# Minibinder design review: YCII-related domain-containing protein

The target is the YCII-related domain-containing protein from Mycobacterium.

Target sequence: MSTSAHQSALGVGHEVLYFVFSELAGQEPDAIFARLDDHLKFLSQLSSDGILVMGGPLETAEGANSGNGIYVVRAESLAAAEQIVARDPLHQSGIRIPRVNRWNRKKDWSTLPGPGERPWSS

Starting binder sequence: MDFFERAFERLSPEEKKVFEKAYPELLKKYSDLIEKNGAEAELEFQIEIAKVFYKIYLKRKAKRR

In silico complex, binder last:
């Protein structure tokens, strides 16, 4: 049996993307404005290239600027995603530090496979 | 209310005056461009707003020193 066929059944209904937590490196939240213009240009270019899926700034529970943001990119691998994300001006400046994870995005919650369709059920 | 509007609301009264002096010229420049050019002009408008907040941040830092 092919290992690829067994593993691909685990990914049915999922899209592999890369989730980025872009967190302040200990500066005050408004420090992000030092590079926010370049950051917006960077994300716009990723969007034009079909790389950026979504993203935006996070607020605190009180509705204030947290200084943090999240975004999601398409990439060939975790290493490729990390290289893309390293070019972010907010990361290059040291104002934010990224944390990048492979994200198995569930696209359609109505399409989960039935019990007999899963590789571990029989 | 979007991110920049919330950021504005948190500015001090003095800082709000700086923003309020800069914003009408930006709005005038970009209002027609956004209608005609959509997302590209909207991005440029957001970039210019970010620059105003950076100027305000720099003034705030200078006062703290």
């Amino acid at each position: 049996m092919s290992t690829s066929a067994h593993q691909s059944a685990l990914g049915v209904g999922h899209e592999v993307l890369y989730f980025v937590f872009s967190e302040l490196a200990g500066q005050e939240p408004d420090a992000i404005f030092a590079r926010l213009d370049d950051h917006l240009k960077f994300l716009s270019q990723l969007s034009s290239d079909g790389i950026l899926v979504m993203g935006g700034p996070l607020e605190t529970a009180e509705g204030a600027n947290s200084g943090n943001g999240i975004y999601v990119v398409r990439a060939e691998s975790l290493a490729a995603a990390e290289q893309i994300v390293a070019r972010d001006p907010l990361h290059q400046s040291g104002i934010r530090i990224p944390r990048v994870n492979r994200w198995n995005r569930k696209k359609d919650w109505s399409t989960l496979p039935g019990p007999g369709e899963r590789p571990w059920s029989s | 209310m979007d991110f920049f509007e919330r950021a504005f609301e948190r500015l001090s009264p003095e800082e709000k005056k700086v923003f309020e002096k800069a914003y009408p010229e930006l709005l005038k420049k970009y209002s027609d461009l956004i209608e005609k050019n959509g997302a590209e002009a909207e991005l440029e408008f957001q970039i210019e707003i970010a620059k105003v907040f950076y100027k305000i941040y720099l003034k705030r830092k200078a006062k703290r020193r």

All structures and binding effects described here are computed rather than measured.

## 1. Arg10 to Ile

Mutating the binder's arginine 10 to isoleucine, in helix 1, is predicted to weaken binding. Neither this mutant nor the starting design docks in a reliable position, so contacts cannot explain the difference. The starting design remains the reference.

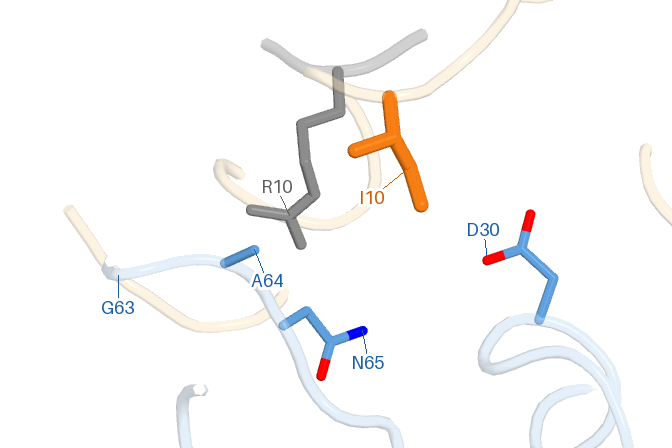
Arginine 10 to isoleucine is shown with target Asp30, Gly63, Ala64 and Asn65, with the old side chain gray, the new one orange and the target's residues blue. In every panel, a dashed line is a polar contact in that particular model; the text counts only contacts that most of the models share.

## 2. Tyr57 to His

With tyrosine 57 to histidine, in the binder's helix 3, computed binding goes down. The smaller, more polar ring leaves the placement on the target as uncertain as before, and the mutation is dropped.

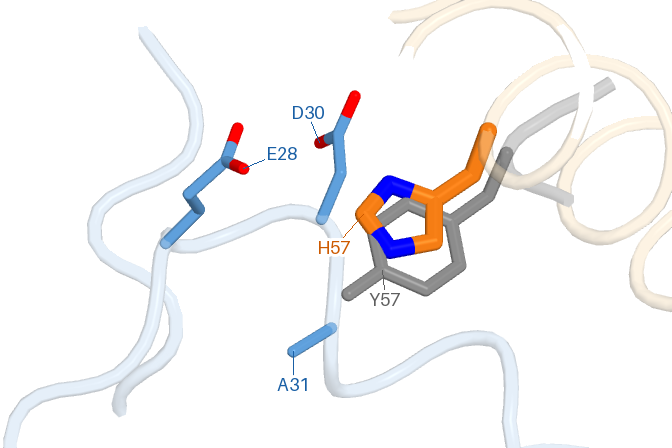
Tyrosine 57 to histidine appears with target Glu28, Asp30 and Ala31.

## 3. Tyr57 to Glu

Changing the binder's tyrosine 57 to glutamate also lowers predicted affinity. A negative charge replaces the aromatic ring, but there is still no dependable model of the complex in which to trace its effect. Tyr57 stays.

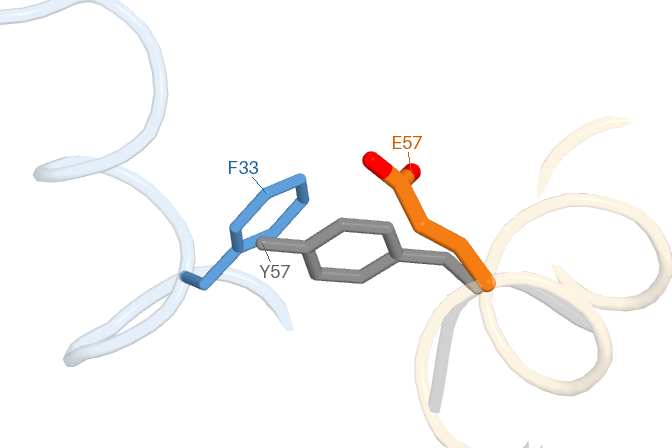
Tyrosine 57 to glutamate is drawn with target Phe33, the old binder superposed on the new pose.

## 4. Lys51 to Arg

The mutant with lysine 51 to arginine, in helix 3, is predicted to bind more tightly and becomes the reference. The binder now adopts a credible pose, in which Arg51 lies against target Asp37 and forms a salt bridge with it, although the like charge of target Lys41 is close.

Lysine is also positive, so charge alone does not account for the gain. Arginine's longer reach and flat guanidinium group, well suited to hydrogen bonding with a carboxylate, may make the difference.

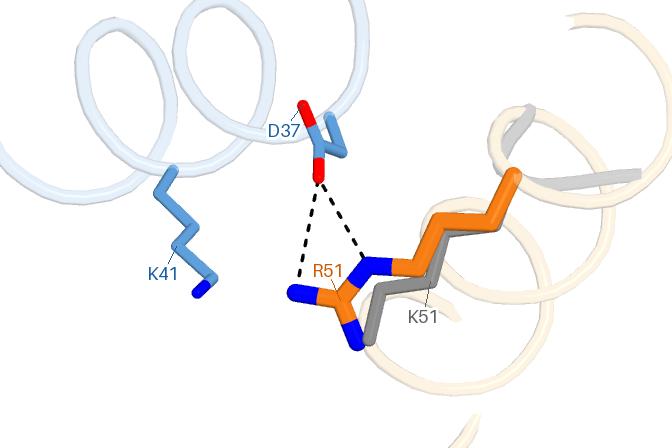
Lysine 51 to arginine is shown with target Asp37 and Lys41.

## 5. Phe4 to Trp and Arg60 to Tyr

Together, phenylalanine 4 to tryptophan and arginine 60 to tyrosine are inferior by the score, and neither is kept. In the reference, the binder's Phe4 rests on target Leu36 and its Arg60 forms a salt bridge with target Asp30. The mutant no longer docks reliably. Tryptophan may be too bulky, and tyrosine cannot supply the positive charge, but the two effects are not separable.

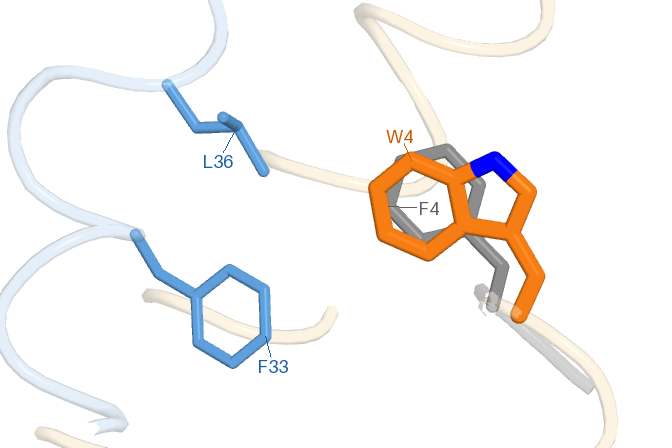
Phenylalanine 4 to tryptophan appears with target Phe33 and Leu36.

## 6. Phe3 to Tyr and Arg10 to Gln

Phenylalanine 3 to tyrosine with arginine 10 to glutamine is predicted to weaken binding, so the reference stands. Its Phe3 sits against target Phe33, Pro57 and Asn65, while Arg10 hydrogen bonds to the backbone of target Gly63 and contacts Ala64 and Asn65. The mutant's placement is uncertain. Either the added hydroxyl or the shorter, neutral side chain could disturb the hold of helix 1 on this patch.

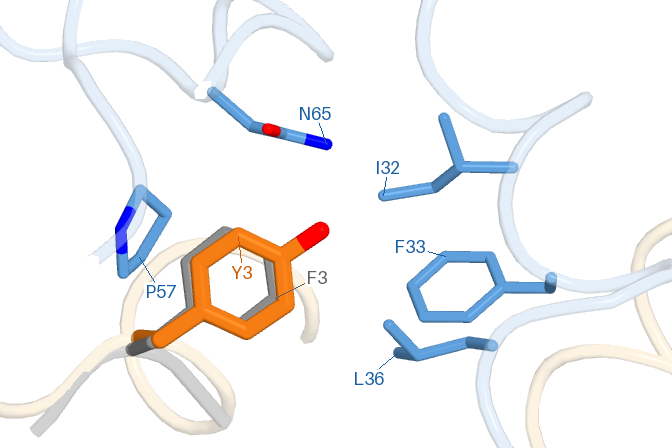
Phenylalanine 3 to tyrosine is drawn with target Ile32, Phe33, Leu36, Pro57 and Asn65.

## 7. Phe3 to Leu and Ile47 to Leu

Computed binding falls sharply with phenylalanine 3 to leucine and isoleucine 47 to leucine, and both are discarded. The reference uses Phe3 to cover target Phe33, Pro57 and Asn65, and Ile47, in helix 3, to meet target Asp37, Leu40 and Lys41. The mutant has no trustworthy pose. Both replacements are hydrophobic, which suggests that shape matters at one or both sites.

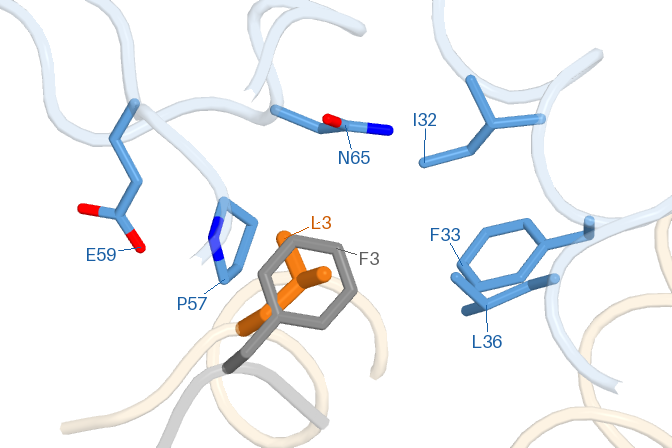
Phenylalanine 3 to leucine is shown with target Ile32, Phe33, Leu36, Pro57, Glu59 and Asn65, the mutant superposed on the earlier design's pose.

## 8. Tyr57 to Phe

The tyrosine 57 to phenylalanine mutant is predicted to bind more weakly and is set aside. In the reference, Tyr57 hydrogen bonds to target Glu28 and lies along Glu28, Asp30 and Ala31. Removing just the hydroxyl leaves the docking uncertain, so that hydrogen bond probably helps to locate the binder. Histidine and glutamate, tried earlier, do not reproduce tyrosine's combination of ring and far-reaching donor either.

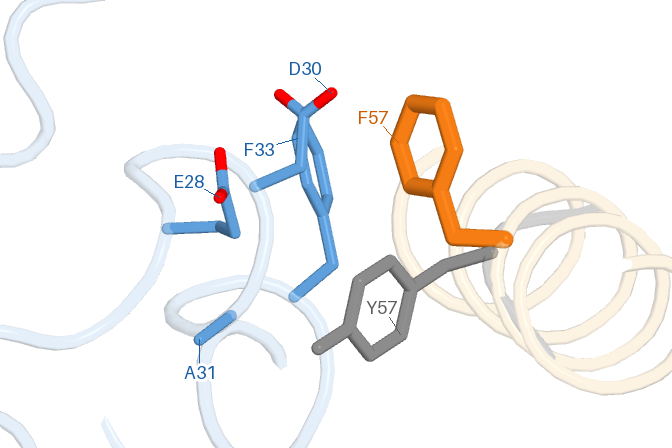
Tyrosine 57 to phenylalanine appears with target Glu28, Asp30, Ala31 and Phe33.

## 9. Tyr54 to Gly

With tyrosine 54 to glycine, in helix 3, predicted affinity is much higher, and this mutant becomes the reference. Tyr54 presses against target Phe33 and Ala34, whereas Gly54 only grazes Phe33. Elsewhere, the binder's Tyr57 gains contact with Ala34, and its Leu43 loses contact with target Leu40.

A plausible reading is that the large ring acts as a spacer, and removing it lets helix 3 settle against the target's helix. Glycine usually costs helix stability, but here the extra room seems to outweigh that.

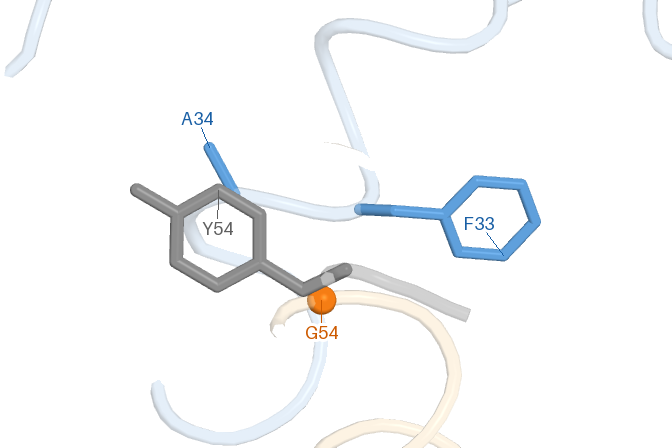
Tyrosine 54 to glycine is drawn with target Phe33 and Ala34.

## 10. Ile47 to Met

Isoleucine 47 to methionine lowers computed binding and is not carried forward. Met47 still meets target Leu40 and Lys41 but lacks isoleucine's contact with Asp37. The compact, branched isoleucine may fill this spot better than a long, flexible chain.

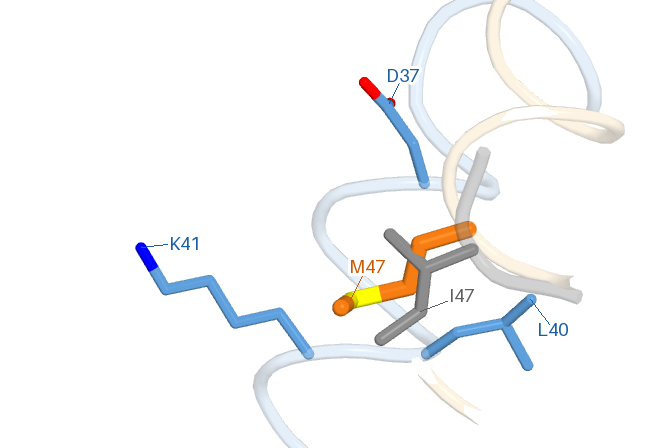
Isoleucine 47 to methionine is shown with target Asp37, Leu40 and Lys41.

## 11. Lys28 to Glu and Gln46 to Glu

Lysine 28 to glutamate with glutamine 46 to glutamate is superior by the score, and both pass into the reference. The binder's position 28, in helix 2, has no lasting contact with the target before or after. In helix 3, Gln46 only brushes target Leu40, while Glu46 sits more fully against it.

That closer fit may help, as may the shift in the binder's overall charge. Neither mutation is tested alone, so the credit belongs to the pair.

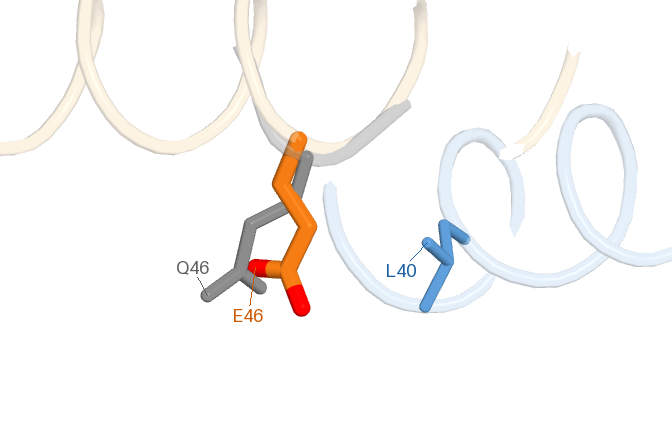
Glutamine 46 to glutamate appears with target Leu40.

## 12. Phe3 to Met and Ile47 to Leu

Combining phenylalanine 3 to methionine with isoleucine 47 to leucine is predicted to weaken binding greatly, and the pair is rejected. Phe3 spans target Phe33, Pro57, Glu59 and Asn65, but Met3 reaches only Pro57 and Leu36. Leu47 keeps the same target partners as isoleucine: Asp37, Leu40 and Lys41.

The contacts point toward loss of the aromatic ring, in keeping with mutant 7. However, both mutants carry Leu47, so its share of the cost is unknown.

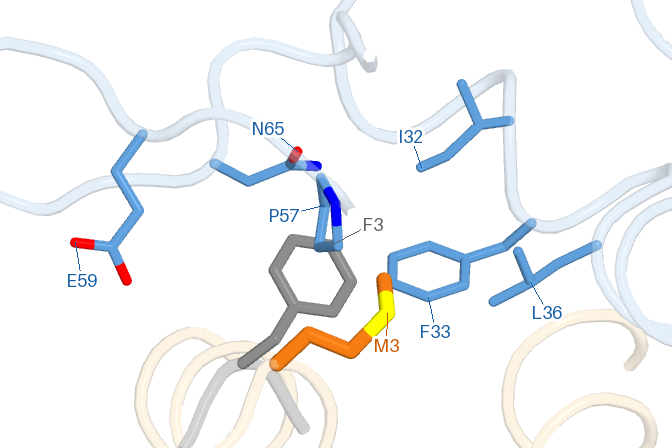
Phenylalanine 3 to methionine is drawn with target Ile32, Phe33, Leu36, Pro57, Glu59 and Asn65.

## 13. Arg10 to Ile

On the present reference, arginine 10 to isoleucine again gives lower predicted affinity and is dropped. Arg10 lightly touches target Asp30, Gly63, Ala64 and Asn65, and Ile10 retains only the slight contact with Asp30.

Distant contacts shift too. The binder's Arg51 and Arg64 lose their salt bridges to target Asp37 and Glu28 respectively, and Arg51 no longer sits close to target Lys41. The binder's Lys61 pairs with Glu28 instead, and Phe3 gains target Leu36. Arginine's reach to the target loop may therefore help to orient the whole binder.

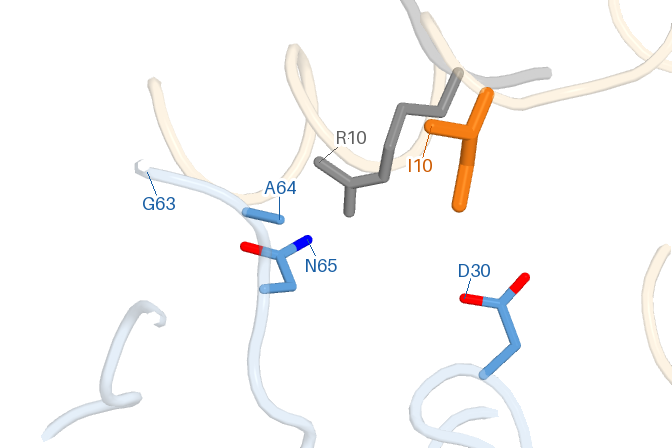
Arginine 10 to isoleucine is shown with target Asp30, Gly63, Ala64 and Asn65.

## 14. Arg10 to Ile and Arg51 to Glu

The mutant carrying arginine 10 to isoleucine and arginine 51 to glutamate is predicted to bind more weakly, leaving the reference unchanged. Ile10 again misses the target loop. Glu51 still lies against target Asp37, but like charges replace the salt bridge. The binder's Tyr57 loses its packing against target Glu28 and Arg64 loses its salt bridge there, while Arg6 gains a hydrogen bond to the backbone of target Gly63.

Repulsion from Asp37 is a likely cost, but Ile10 is unfavorable alone, so the decline cannot be pinned on Glu51.

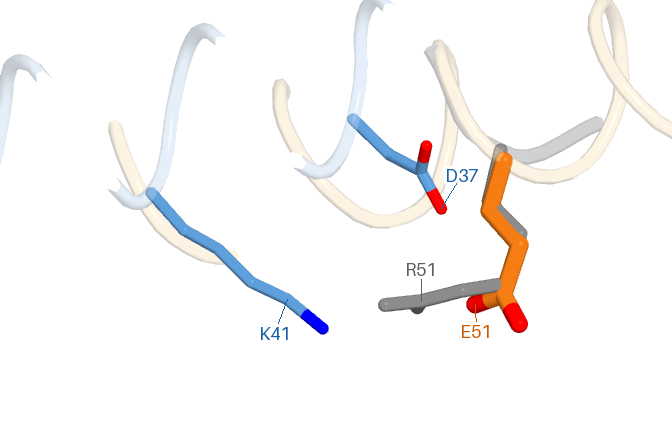
Arginine 51 to glutamate appears with target Asp37 and Lys41.

## 15. Leu43 to Val

Leucine 43 to valine, in the binder's helix 3, leaves computed binding about the same, and the reference keeps leucine. Leu43 rests against target Ser44, which the shorter valine scarcely reaches. This contact appears to contribute little.

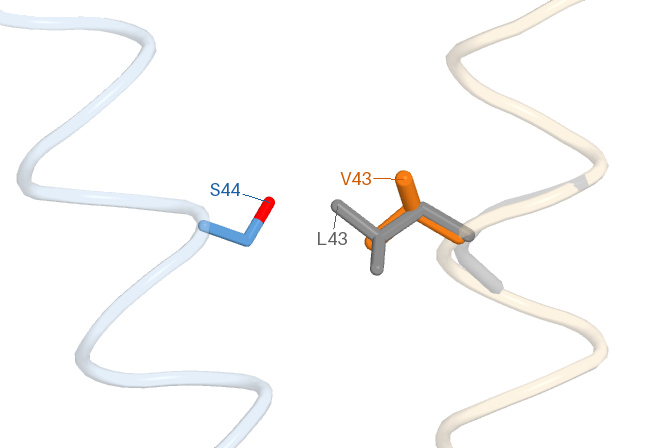
Leucine 43 to valine is drawn with target Ser44.

## 16. Ile47 to Tyr and Arg51 to Tyr

Isoleucine 47 to tyrosine together with arginine 51 to tyrosine is far inferior by the score, and neither is adopted. The reference fits Ile47 against target Asp37, Leu40 and Lys41, with Arg51 bridging to Asp37. The mutant cannot be placed with confidence. Bulky rings on adjacent helical turns may crowd the target's helix, and the charge that pairs with Asp37 is gone as well.

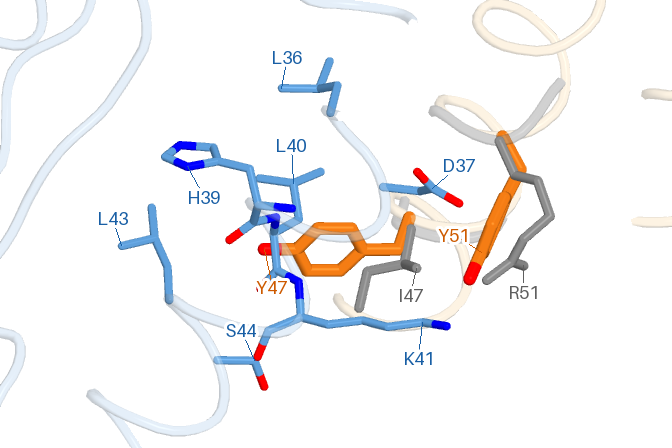
Isoleucine 47 to tyrosine and arginine 51 to tyrosine are shown with target Leu36, Asp37, His39, Leu40, Lys41, Leu43 and Ser44, the mutant superposed on the earlier design's pose.

## 17. Tyr57 to Leu

Predicted affinity is much lower with tyrosine 57 to leucine, so tyrosine is retained. Tyr57 hydrogen bonds to target Glu28 and lies across Glu28, Asp30, Ala31 and Ala34. Leu57 gives up all of these and contacts target Phe33 instead.

The binder's Arg6 gains a hydrogen bond to the backbone of target Gly63, and Arg10 gains a salt bridge with target Asp30, but these evidently do not compensate. As with the other replacements here, the position seems to need both ring and hydroxyl.

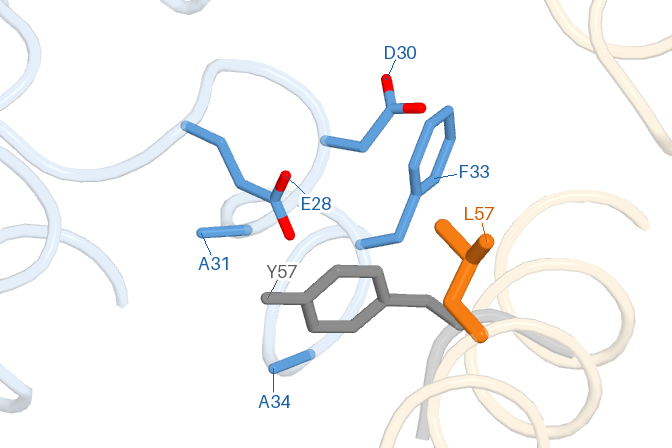
Tyrosine 57 to leucine appears with target Glu28, Asp30, Ala31, Phe33 and Ala34.

## 18. Phe3 to Tyr and Ile47 to Thr

Computed binding goes down with phenylalanine 3 to tyrosine and isoleucine 47 to threonine, and the reference stands. Tyr3 keeps target Phe33 and Pro57 but loses Glu59 and Asn65. Thr47 keeps target Asp37 and Lys41 but loses Leu40, and the binder's Leu43 comes away from target Ser44. Each mutation adds a hydroxyl to a nonpolar position and covers less of the target, so either could be responsible.

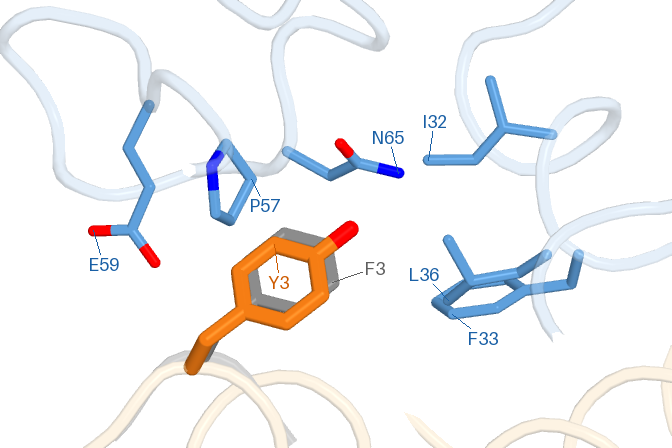
Phenylalanine 3 to tyrosine is drawn with target Ile32, Phe33, Leu36, Pro57, Glu59 and Asn65.

## 19. Asp2 to Gly

Aspartate 2 to glycine, at the start of the binder's helix 1, is predicted to strengthen binding and is kept. Neither residue makes a persistent contact with the target, although the binder's Arg10 now settles against target Ala64. The effect is presumably indirect, perhaps through added flexibility or the removal of a negative charge, and the contacts do not establish its cause.

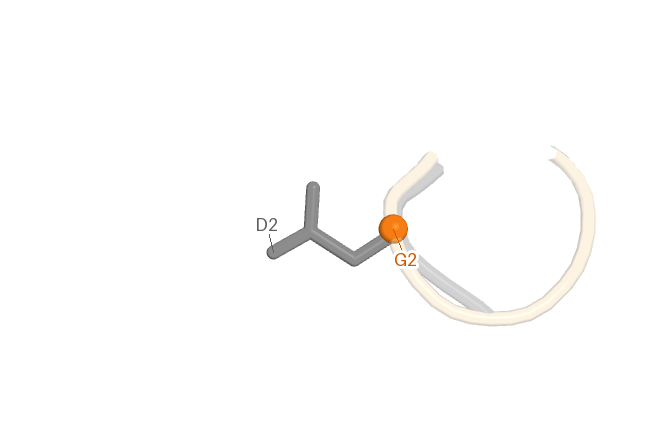
Aspartate 2 to glycine is shown with no target residue near enough to be drawn.

## What the predictions favor

Mutant 19 is the best design overall. It carries Gly2, Glu28, Glu46, Arg51 and Gly54, has a confidently modelled interface, and is predicted to bind far more tightly than the starting design.

Final binder sequence: MGFFERAFERLSPEEKKVFEKAYPELLEKYSDLIEKNGAEAELEFEIEIARVFGKIYLKRKAKRR

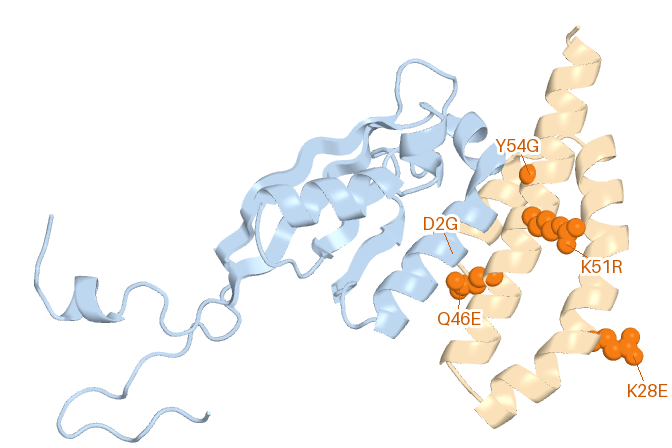
The whole final complex is shown with the target pale blue, the binder pale orange and side chains that differ from the start as orange spheres.

Along the target helix from Asp30 to Ser44, the predictions favor a close fit by binder helix 3. They prefer glycine to tyrosine at binder position 54, facing target Phe33 and Ala34, and isoleucine at 47, against target Leu40 and Lys41. The binder's Ala50 meets target Leu36 and Asp37, and its Phe53 meets target Phe33. Position 43 tolerates either leucine or valine.

The target's acidic residues are matched by donors and positive charges. The binder's Tyr57 hydrogen bonds to target Glu28 and outperforms every replacement tried. Arg51 is favored beside target Asp37, although the final model shows packing there without the earlier salt bridge. The binder's Arg6, Arg60 and Arg64 form salt bridges with target Glu59, Asp30 and Glu28 respectively, though none is tested alone.

In helix 1, the predictions favor phenylalanine at position 3, against target Phe33, Pro57, Glu59 and Asn65, and at position 4, against target Leu36, with the evidence for both coming from paired mutations. Arginine at position 10 supplies the reach to hydrogen bond with the backbone of target Gly63.

The predictions argue against a bulky ring at binder position 54, isoleucine at 10, methionine at 47 and loss of the tyrosine at 57. With less certainty, they also discourage replacing Phe3 or placing an acid or large rings opposite target Asp37.